# Antibody Fv replacements against coiled-coil-helix-coiled-coil-helix domain-containing protein 7

The target is coiled-coil-helix-coiled-coil-helix domain-containing protein 7 from Calanoida.

Target sequence: MGKKEDACQVTAVKDPCWRERQFSMKCLDDNGYDKSMCAAHFENFKQCKAFWMNVKFARRKQGLYPLVPESEEERAQFRKKFRDTGEVPTTA

Starting Fv, numbered sequentially along each chain: VH: QVQLVESGGGVVQPGGSLRLSCAASGFTFESDDIHWVRQVPGKGLEWVAIIMSFFGSQYYADSVQGRFTISRDNSKKTLFLRMNSLRAEDTAVYYCAKDLSYSLFFDYWGQGTLVTVSS VL: DIQMTQSPSTLSASVGDRVTITCRASQGAYNDLAWYQQKPGKAPKLLIYKASNLESGVPSRFSGSGSGTEFTLTITSLQPEDFATYYCQQGEDWLTFGQGTKVEIK

A model of the two together, with the target as the first chain:
Amino acid sequence: MGKKEDACQVTAVKDPCWRERQFSMKCLDDNGYDKSMCAAHFENFKQCKAFWMNVKFARRKQGLYPLVPESEEERAQFRKKFRDTGEVPTTA
Amino acid sequence: QVQLVESGGGVVQPGGSLRLSCAASGFTFESDDIHWVRQVPGKGLEWVAIIMSFFGSQYYADSVQGRFTISRDNSKKTLFLRMNSLRAEDTAVYYCAKDLSYSLFFDYWGQGTLVTVSS
Amino acid sequence: DIQMTQSPSTLSASVGDRVTITCRASQGAYNDLAWYQQKPGKAPKLLIYKASNLESGVPSRFSGSGSGTEFTLTITSLQPEDFATYYCQQGEDWLTFGQGTKVEIK
Repeated sequence: MGKKEDACQVTAVKDPCWRERQFSMKCLDDNGYDKSMCAAHFENFKQCKAFWMNVKFARRKQGLYPLVPESEEERAQFRKKFRDTGEVPTTA
Repeated sequence: QVQLVESGGGVVQPGGSLRLSCAASGFTFESDDIHWVRQVPGKGLEWVAIIMSFFGSQYYADSVQGRFTISRDNSKKTLFLRMNSLRAEDTAVYYCAKDLSYSLFFDYWGQGTLVTVSS
Repeated sequence: DIQMTQSPSTLSASVGDRVTITCRASQGAYNDLAWYQQKPGKAPKLLIYKASNLESGVPSRFSGSGSGTEFTLTITSLQPEDFATYYCQQGEDWLTFGQGTKVEIK
């Protein structure tokens, strides 16, 4: 239990899409690697990667570092700002 | 199988303009990113530009910012690079390169098209 | 900006040799590093991504290691088709390539 949560926090620092990746992998494991059962999870993971790559380029253009925020709280603020405005954010 | 074919290279005078094309096949063009990367003959590689497949945002290397414009036509599965105000240092082989799952690593490259900027 | 410096610039070797190429990043690049092979007149070909993952179809004699600021490409038994120029590329901060290492026949 604590080992799982510790691994999640370490992974989240480096990979903003670690949860989406884990959901895709869990779906495959739960469904005998039948990819057709997991299409929605794959699409969600793809959209997550595309979003953060765009944030990375946008922040690099403005000289804002780190290029991807390291805290889950700040990342959640970026996602909310995008949901609310439809525009790729560069700040929380 | 993934294929990328560049065209539109040639000889142009300084200050001139040129448009490159990259025809893509064998993958879902609309959901993958394709970049322009260039190589000066006998020298290293330099990333040039991206247009984001998901958001349509465009980003450029500092060396070409304001002079080059990247665009895409999803119906033709074609990426474009319009190069204005060309300089001698823009002389290079221009590749289009497919991004490996939004990683900024390039798993497929075209064969390149040569752009020569000289008087 | 992360600058990538490769060493050596040129390496002479014989078929069967073990070859090691080093790439150093000016700042930490975690494992966001790729290796490419390029033969004259050809486009680069991806060999290794994320520092150590072998791309599909690449022979197992190629391997990558390292993280942070120092990365190594190793060819354990050099073959005639391996004489080429090798480039590293980081993707952690923008994208930058090393200047290349030419592997030549001795």

All structures and outcomes here are computed predictions, not measurements.

## 1. Heavy F55P and Y102H

Heavy F55 rests against target F51, N54, F82 and V88, and heavy Y102 against target K46, K49 and A50. Predicted binding is essentially unchanged, so the starting design remains the baseline. The proline only grazes target N54, while the histidine meets K49, A50 and M53. A new backbone hydrogen bond between heavy S101 and target K49 may offset the lost packing.

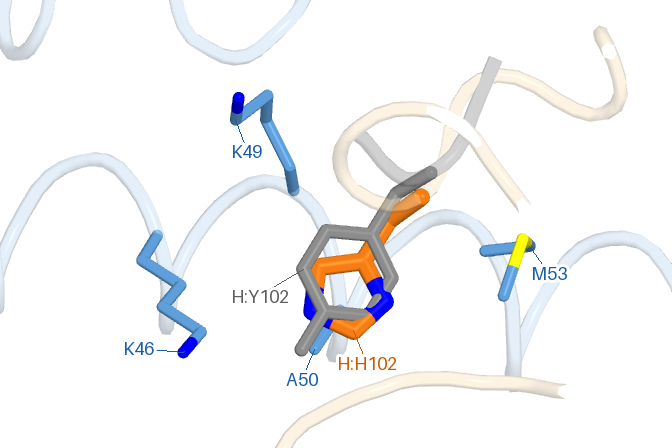
Heavy Y102H near target K46, K49, A50 and M53, with the old side chain gray, the new one orange and target residues blue. Here and below, any dashes link polar atoms that lie close in one sampled model; the text goes by what most predictions agree on, which may be fewer bonds.

## 2. Heavy S57I, Y59H and S101A

Heavy S57 and Y59 both hydrogen-bond to target N54, and the tyrosine also covers F57, A58 and K61. Heavy S101 brushes target K49. The mutant is predicted to bind far worse. It has no reliable pose, so disrupted bonding to N54 is only a possible cause.

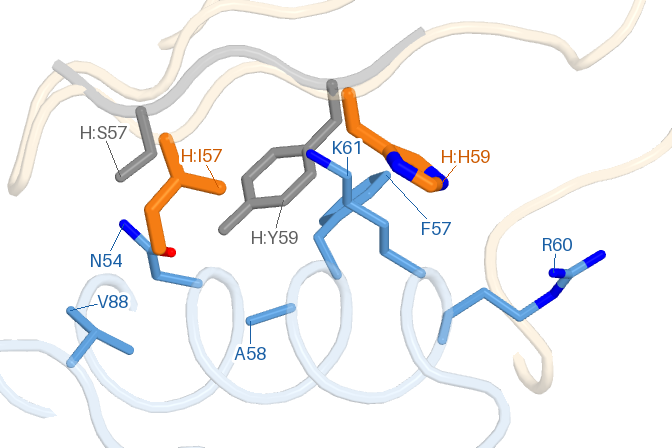
Heavy Y59H and S57I, overlaid on the baseline pose near target N54, F57, A58 and K61.

## 3. Heavy L104Y and light W94Q

Heavy L104 contacts target M53 and F57, and light W94 contacts target F57 and R60. This pair underperforms badly in silico. The model cannot place it with confidence, but crowding by tyrosine or loss of the tryptophan ring could disturb the packing around F57.

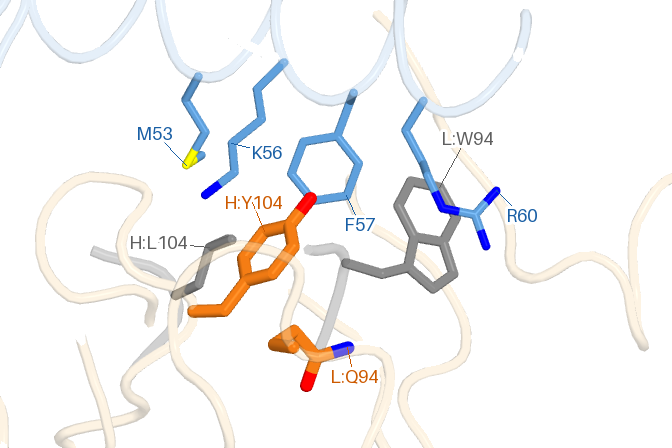
Heavy L104Y and light W94Q, overlaid on the baseline pose near target M53, K56, F57 and R60.

## 4. Heavy S57A and Y59I

Both old residues hydrogen-bond to target N54, with the tyrosine also lying along F57, A58 and K61. Predicted binding is sharply reduced. No dependable pose emerges, though neither new side chain can hydrogen-bond, which suggests that N54 needs a polar partner.

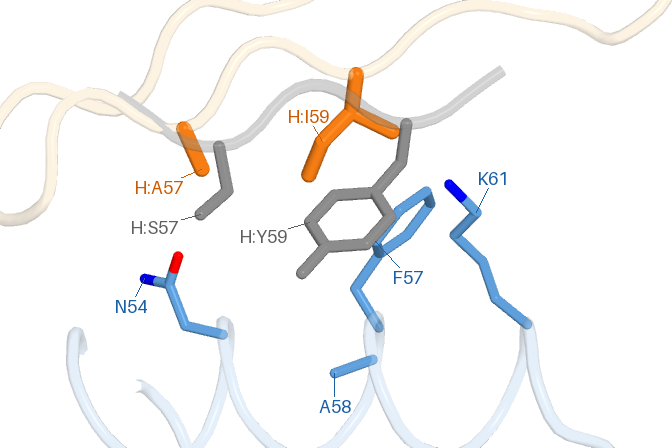
Heavy Y59I and S57A beside target N54, F57, A58 and K61.

## 5. Heavy F54A and light D93F

Heavy F54 touches target Q47 and A50. Light D93 forms a salt bridge with target R60, hydrogen-bonds to Y65 and lies against Y65 and L67. By the model, the mutant is much less likely to bind. Its placement is uncertain. Phenylalanine cannot balance the charge of R60, but either replacement could be responsible.

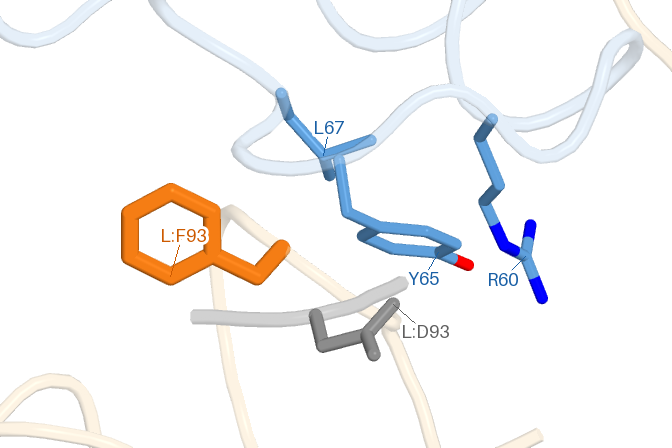
Light D93F beside target R60, Y65 and L67.

## 6. Light G91W and D93N

Light G91 makes a backbone hydrogen bond to target K56, and light D93 engages target R60, Y65 and L67. The result is inferior by the score. Tryptophan keeps the bond and adds packing against K56, but asparagine loses the salt bridge and only skims Y65 and L67. Heavy D62 pairs with target R60, apparently without making up the loss.

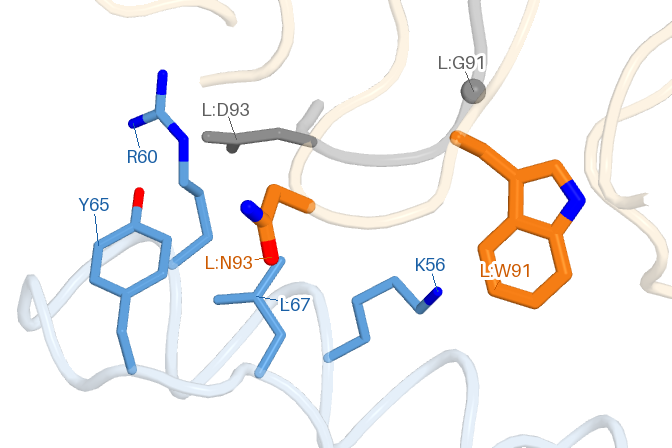
Light D93N and G91W with target K56, R60, Y65 and L67.

## 7. Heavy F55L and S57V

Heavy F55 sits against target F51, N54, F82 and V88, while heavy S57 hydrogen-bonds to target N54. Predicted binding drops steeply. There is no trustworthy pose to explain why, although branched, nonpolar valine may fit poorly beside N54.

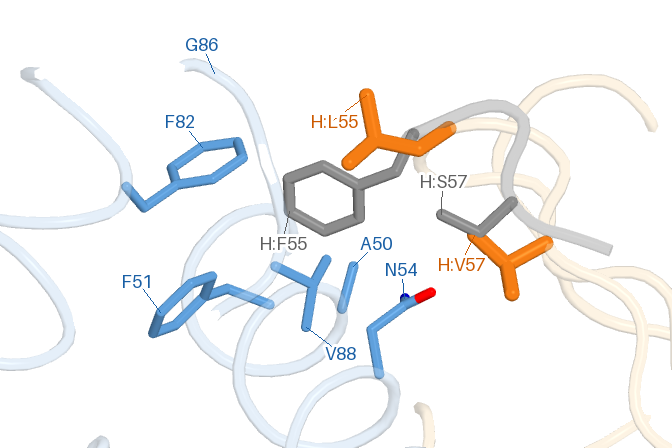
Heavy F55L and S57V near target F51, N54, F82 and V88.

## 8. Heavy M52F, S101D and S103T

Heavy M52 contacts target M53, N54 and F57. Heavy S101 grazes target K49, and heavy S103 has no stable partner. The mutant outperforms the baseline in silico, and all three replacements carry forward. Phenylalanine keeps the methionine's partners, aspartate forms a salt bridge with target K49, and threonine brushes M53. An acid plausibly suits this lysine-rich helix, though its contribution is not isolated.

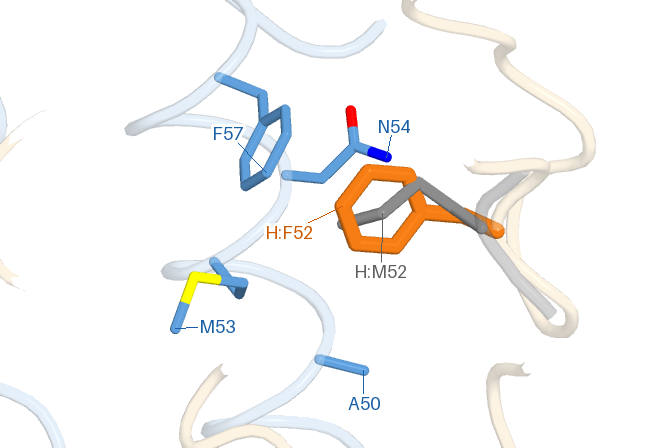
Heavy M52F against target A50, M53, N54 and F57.

## 9. Heavy I50M, F55W and T103V

Heavy I50 touches target F57, heavy F55 covers target A50, F51, N54, F82 and V88, and heavy T103 skims target M53. The combination is far inferior by the score. Most contacts persist, but the tryptophan misses target N54 and light D93 stops packing against target Y65. These small shifts do not explain so large a loss.

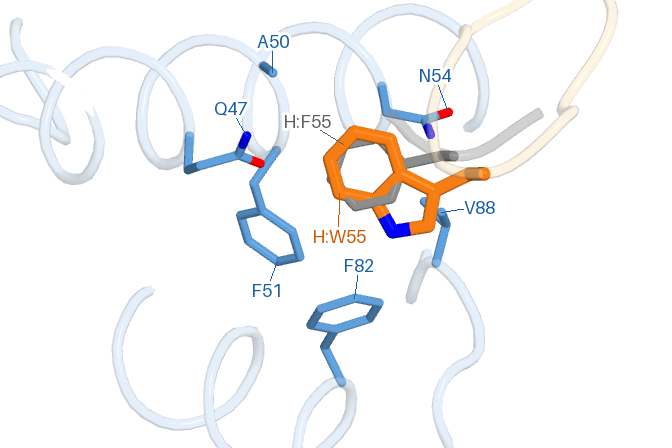
Heavy F55W near target A50, F51, N54, F82 and V88.

## 10. Heavy D101M and light G91W

Heavy D101 pairs with target K49, while light G91 has only slight contact with target K56 in this baseline. The mutant is predicted to bind much worse. Tryptophan leans on K56, but methionine loses the K49 salt bridge, and heavy D62 replaces light D93 as the partner of target R60. Losing both existing charge pairs probably contributes.

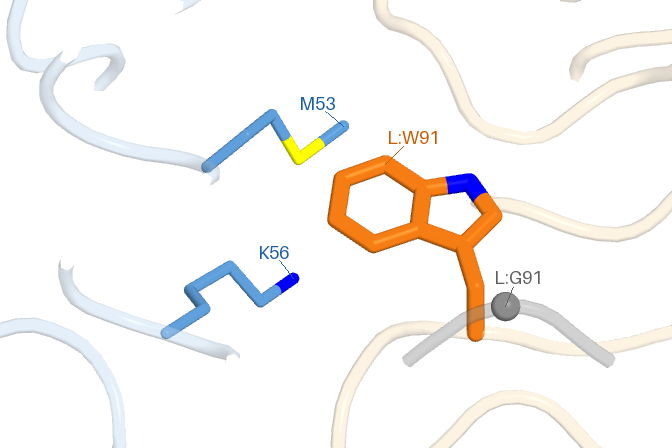
Light G91W beside target M53 and K56.

## 11. Heavy F54G and F55G

Heavy F54 touches target A50, and heavy F55 spans target A50, F51, N54, F82 and V88. Predicted binding is greatly reduced. The model settles on no clear pose. With this baseline, the loop may depend on the rings' packing or tolerate added flexibility poorly.

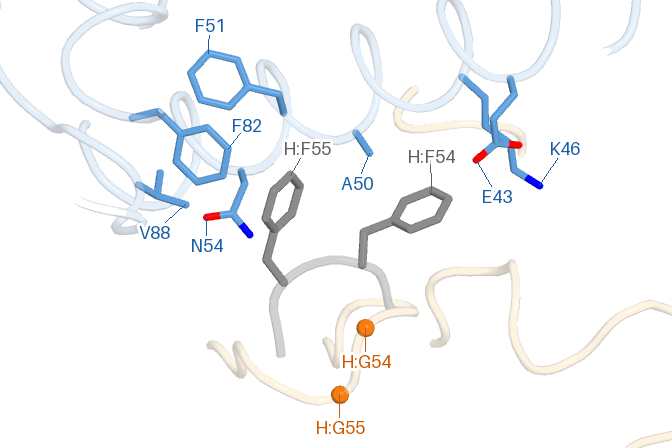
Heavy F54G and F55G, overlaid on the baseline pose near target A50, F51, N54, F82 and V88.

## 12. Heavy Y102N and light D93K

Heavy Y102 lies across target K46, K49 and A50, and light D93 bonds with target R60 and Y65. The model finds this mutant far less likely to bind. No convincing pose results. Lysine could repel R60, and asparagine offers less packing surface than a ring.

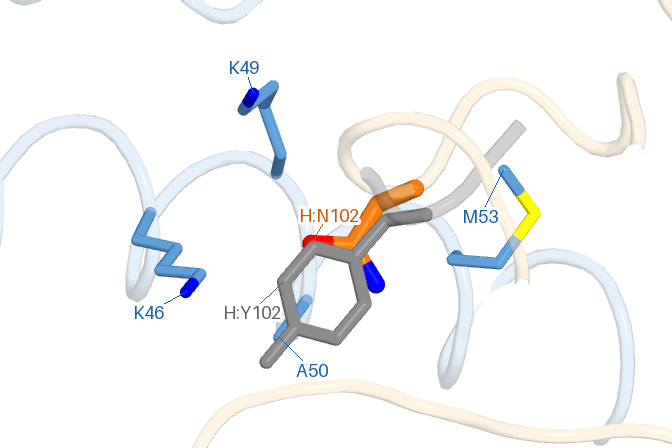
Heavy Y102N near target K46, K49, A50 and M53.

## 13. Heavy Y102D and T103G

Heavy Y102 covers target K46, K49 and A50, while heavy T103 grazes target M53. The pair underperforms by a wide margin in silico. Glycine still skims M53, and the new aspartate forms salt bridges with target R21 and K49. However, heavy D101 loses its own bridge, and light K50 ends up near the like charge of target R21. Extra charge pairs seem a poor substitute for the ring.

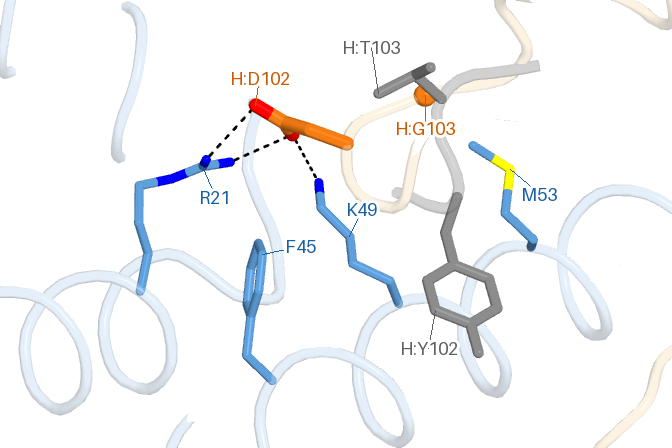
Heavy Y102D and T103G near target R21, F45, K49 and M53, with the baseline overlaid on the new pose.

## 14. Heavy D33A and L104G

Heavy D33 has no lasting target contact, whereas heavy L104 rests on target M53 and F57. Predicted binding is improved, and this mutant becomes the baseline. Alanine gains no partner, and glycine only brushes M53.

Elsewhere, heavy D32 pairs with target K46, heavy Y102 reaches target M53 and light W94 reaches target K61. Heavy F52 leaves target F57, and heavy D101 loses its bridge to target K49. Removing bulk and a charge may let the loops settle differently against the helix.

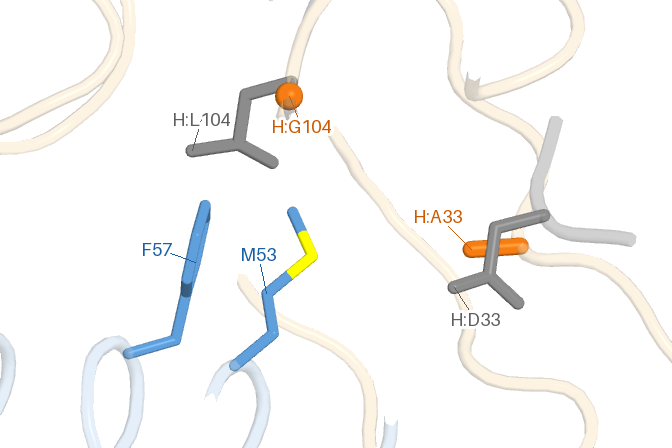
Heavy L104G and D33A with target M53 and F57.

## 15. Heavy F52Y and Y102F, light W94N

Heavy F52 contacts target M53 and N54, and heavy Y102 contacts target K46, K49, A50 and M53. Light W94 covers target F57, R60 and K61. The mutant is predicted to bind far worse. The new tyrosine adds hydrogen bonds to the target backbone, but phenylalanine loses K46 and asparagine merely grazes R60. Loss of the broad tryptophan surface is a likely cause, though it is not tested alone.

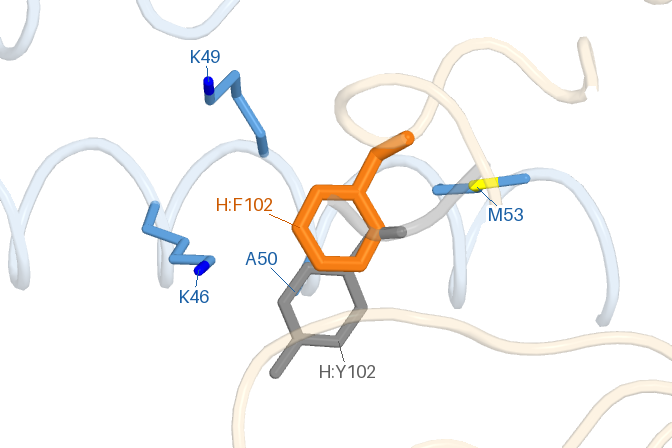
Heavy Y102F beside target K46, K49, A50 and M53.

## 16. Heavy T28S and Q58K

Neither old residue touches the target consistently. Predicted binding is about the same, and the baseline stays. The new residues also lack stable contacts, which probably explains the tolerance.

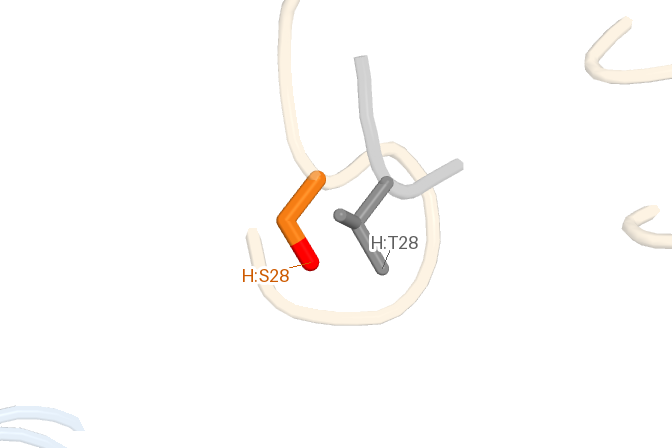
Heavy T28S, with no target residue near enough to draw.

## 17. Heavy F54G and F55G

The baseline now carries heavy D33A and L104G. Heavy F54 touches target Q47 and A50, and heavy F55 covers target A50, F51, N54, F82 and V88. The mutant is superior by the score and becomes the baseline. Neither glycine holds a target contact. Instead, heavy S31 gains a backbone hydrogen bond to target K46, heavy D101 pairs with that lysine, and heavy Y59 bonds to the backbone of target N54.

The same replacements fare badly in mutant 11, so their effect depends on heavy D33A, L104G or both. Removing the rings may allow a closer approach once the neighbouring loops are trimmed.

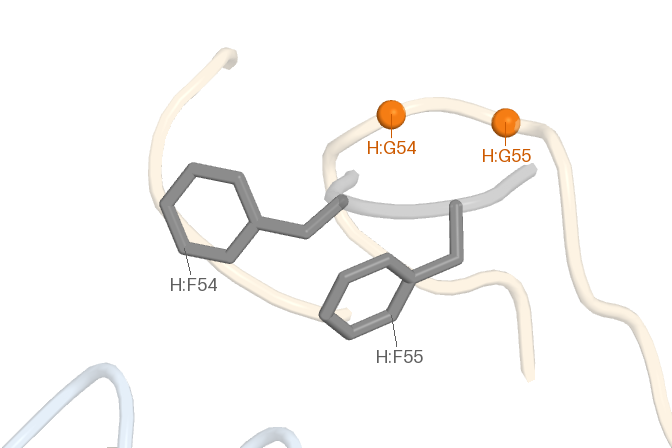
Heavy F54G and F55G, with the previous baseline overlaid on the new pose and no target residue near enough to draw.

## Final design and what the predictions favor

Mutant 17 is the best overall and is predicted to bind far better than the start. It carries heavy D33A, M52F, F54G, F55G, S101D, S103T and L104G, with the light chain unchanged.

Final Fv: VH: QVQLVESGGGVVQPGGSLRLSCAASGFTFESDAIHWVRQVPGKGLEWVAIIFSGGGSQYYADSVQGRFTISRDNSKKTLFLRMNSLRAEDTAVYYCAKDLDYTGFFDYWGQGTLVTVSS VL: DIQMTQSPSTLSASVGDRVTITCRASQGAYNDLAWYQQKPGKAPKLLIYKASNLESGVPSRFSGSGSGTEFTLTITSLQPEDFATYYCQQGEDWLTFGQGTKVEIK

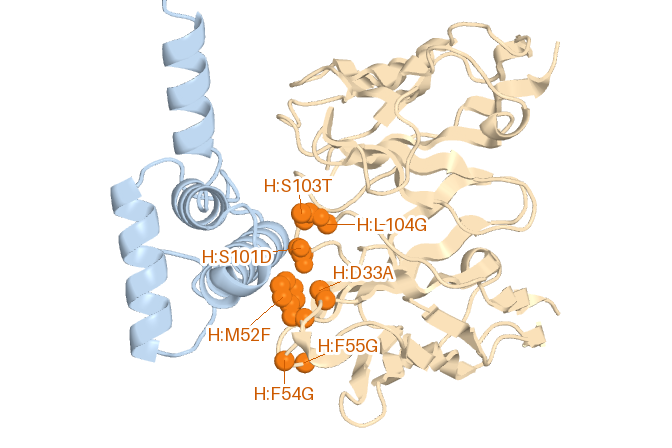
The final complex, with the target pale blue, the binder pale orange and side chains that differ from the start as orange spheres.

The predictions favor aromatic and nonpolar packing along the target helix from K46 to K61. Heavy Y102 covers target K46, K49, A50 and M53, and heavy F52 meets target M53 and N54. Heavy W47, I50 and Y59 join light W94 and L95 around target F57. Hydroxyls at heavy 57 and 59 suit target N54, while acids at heavy 32 and 101 suit target K46, and one at light 93 suits target R60.

Combinations that remove those hydroxyls, the light W94 ring or the acids at light 93 and heavy 101 fare poorly, as do those putting a small, nonaromatic residue at heavy 102. More bulk is not always better: the predictions favor glycine at heavy 104 together with alanine at heavy 33 and, with those in place, glycines at heavy 54 and 55.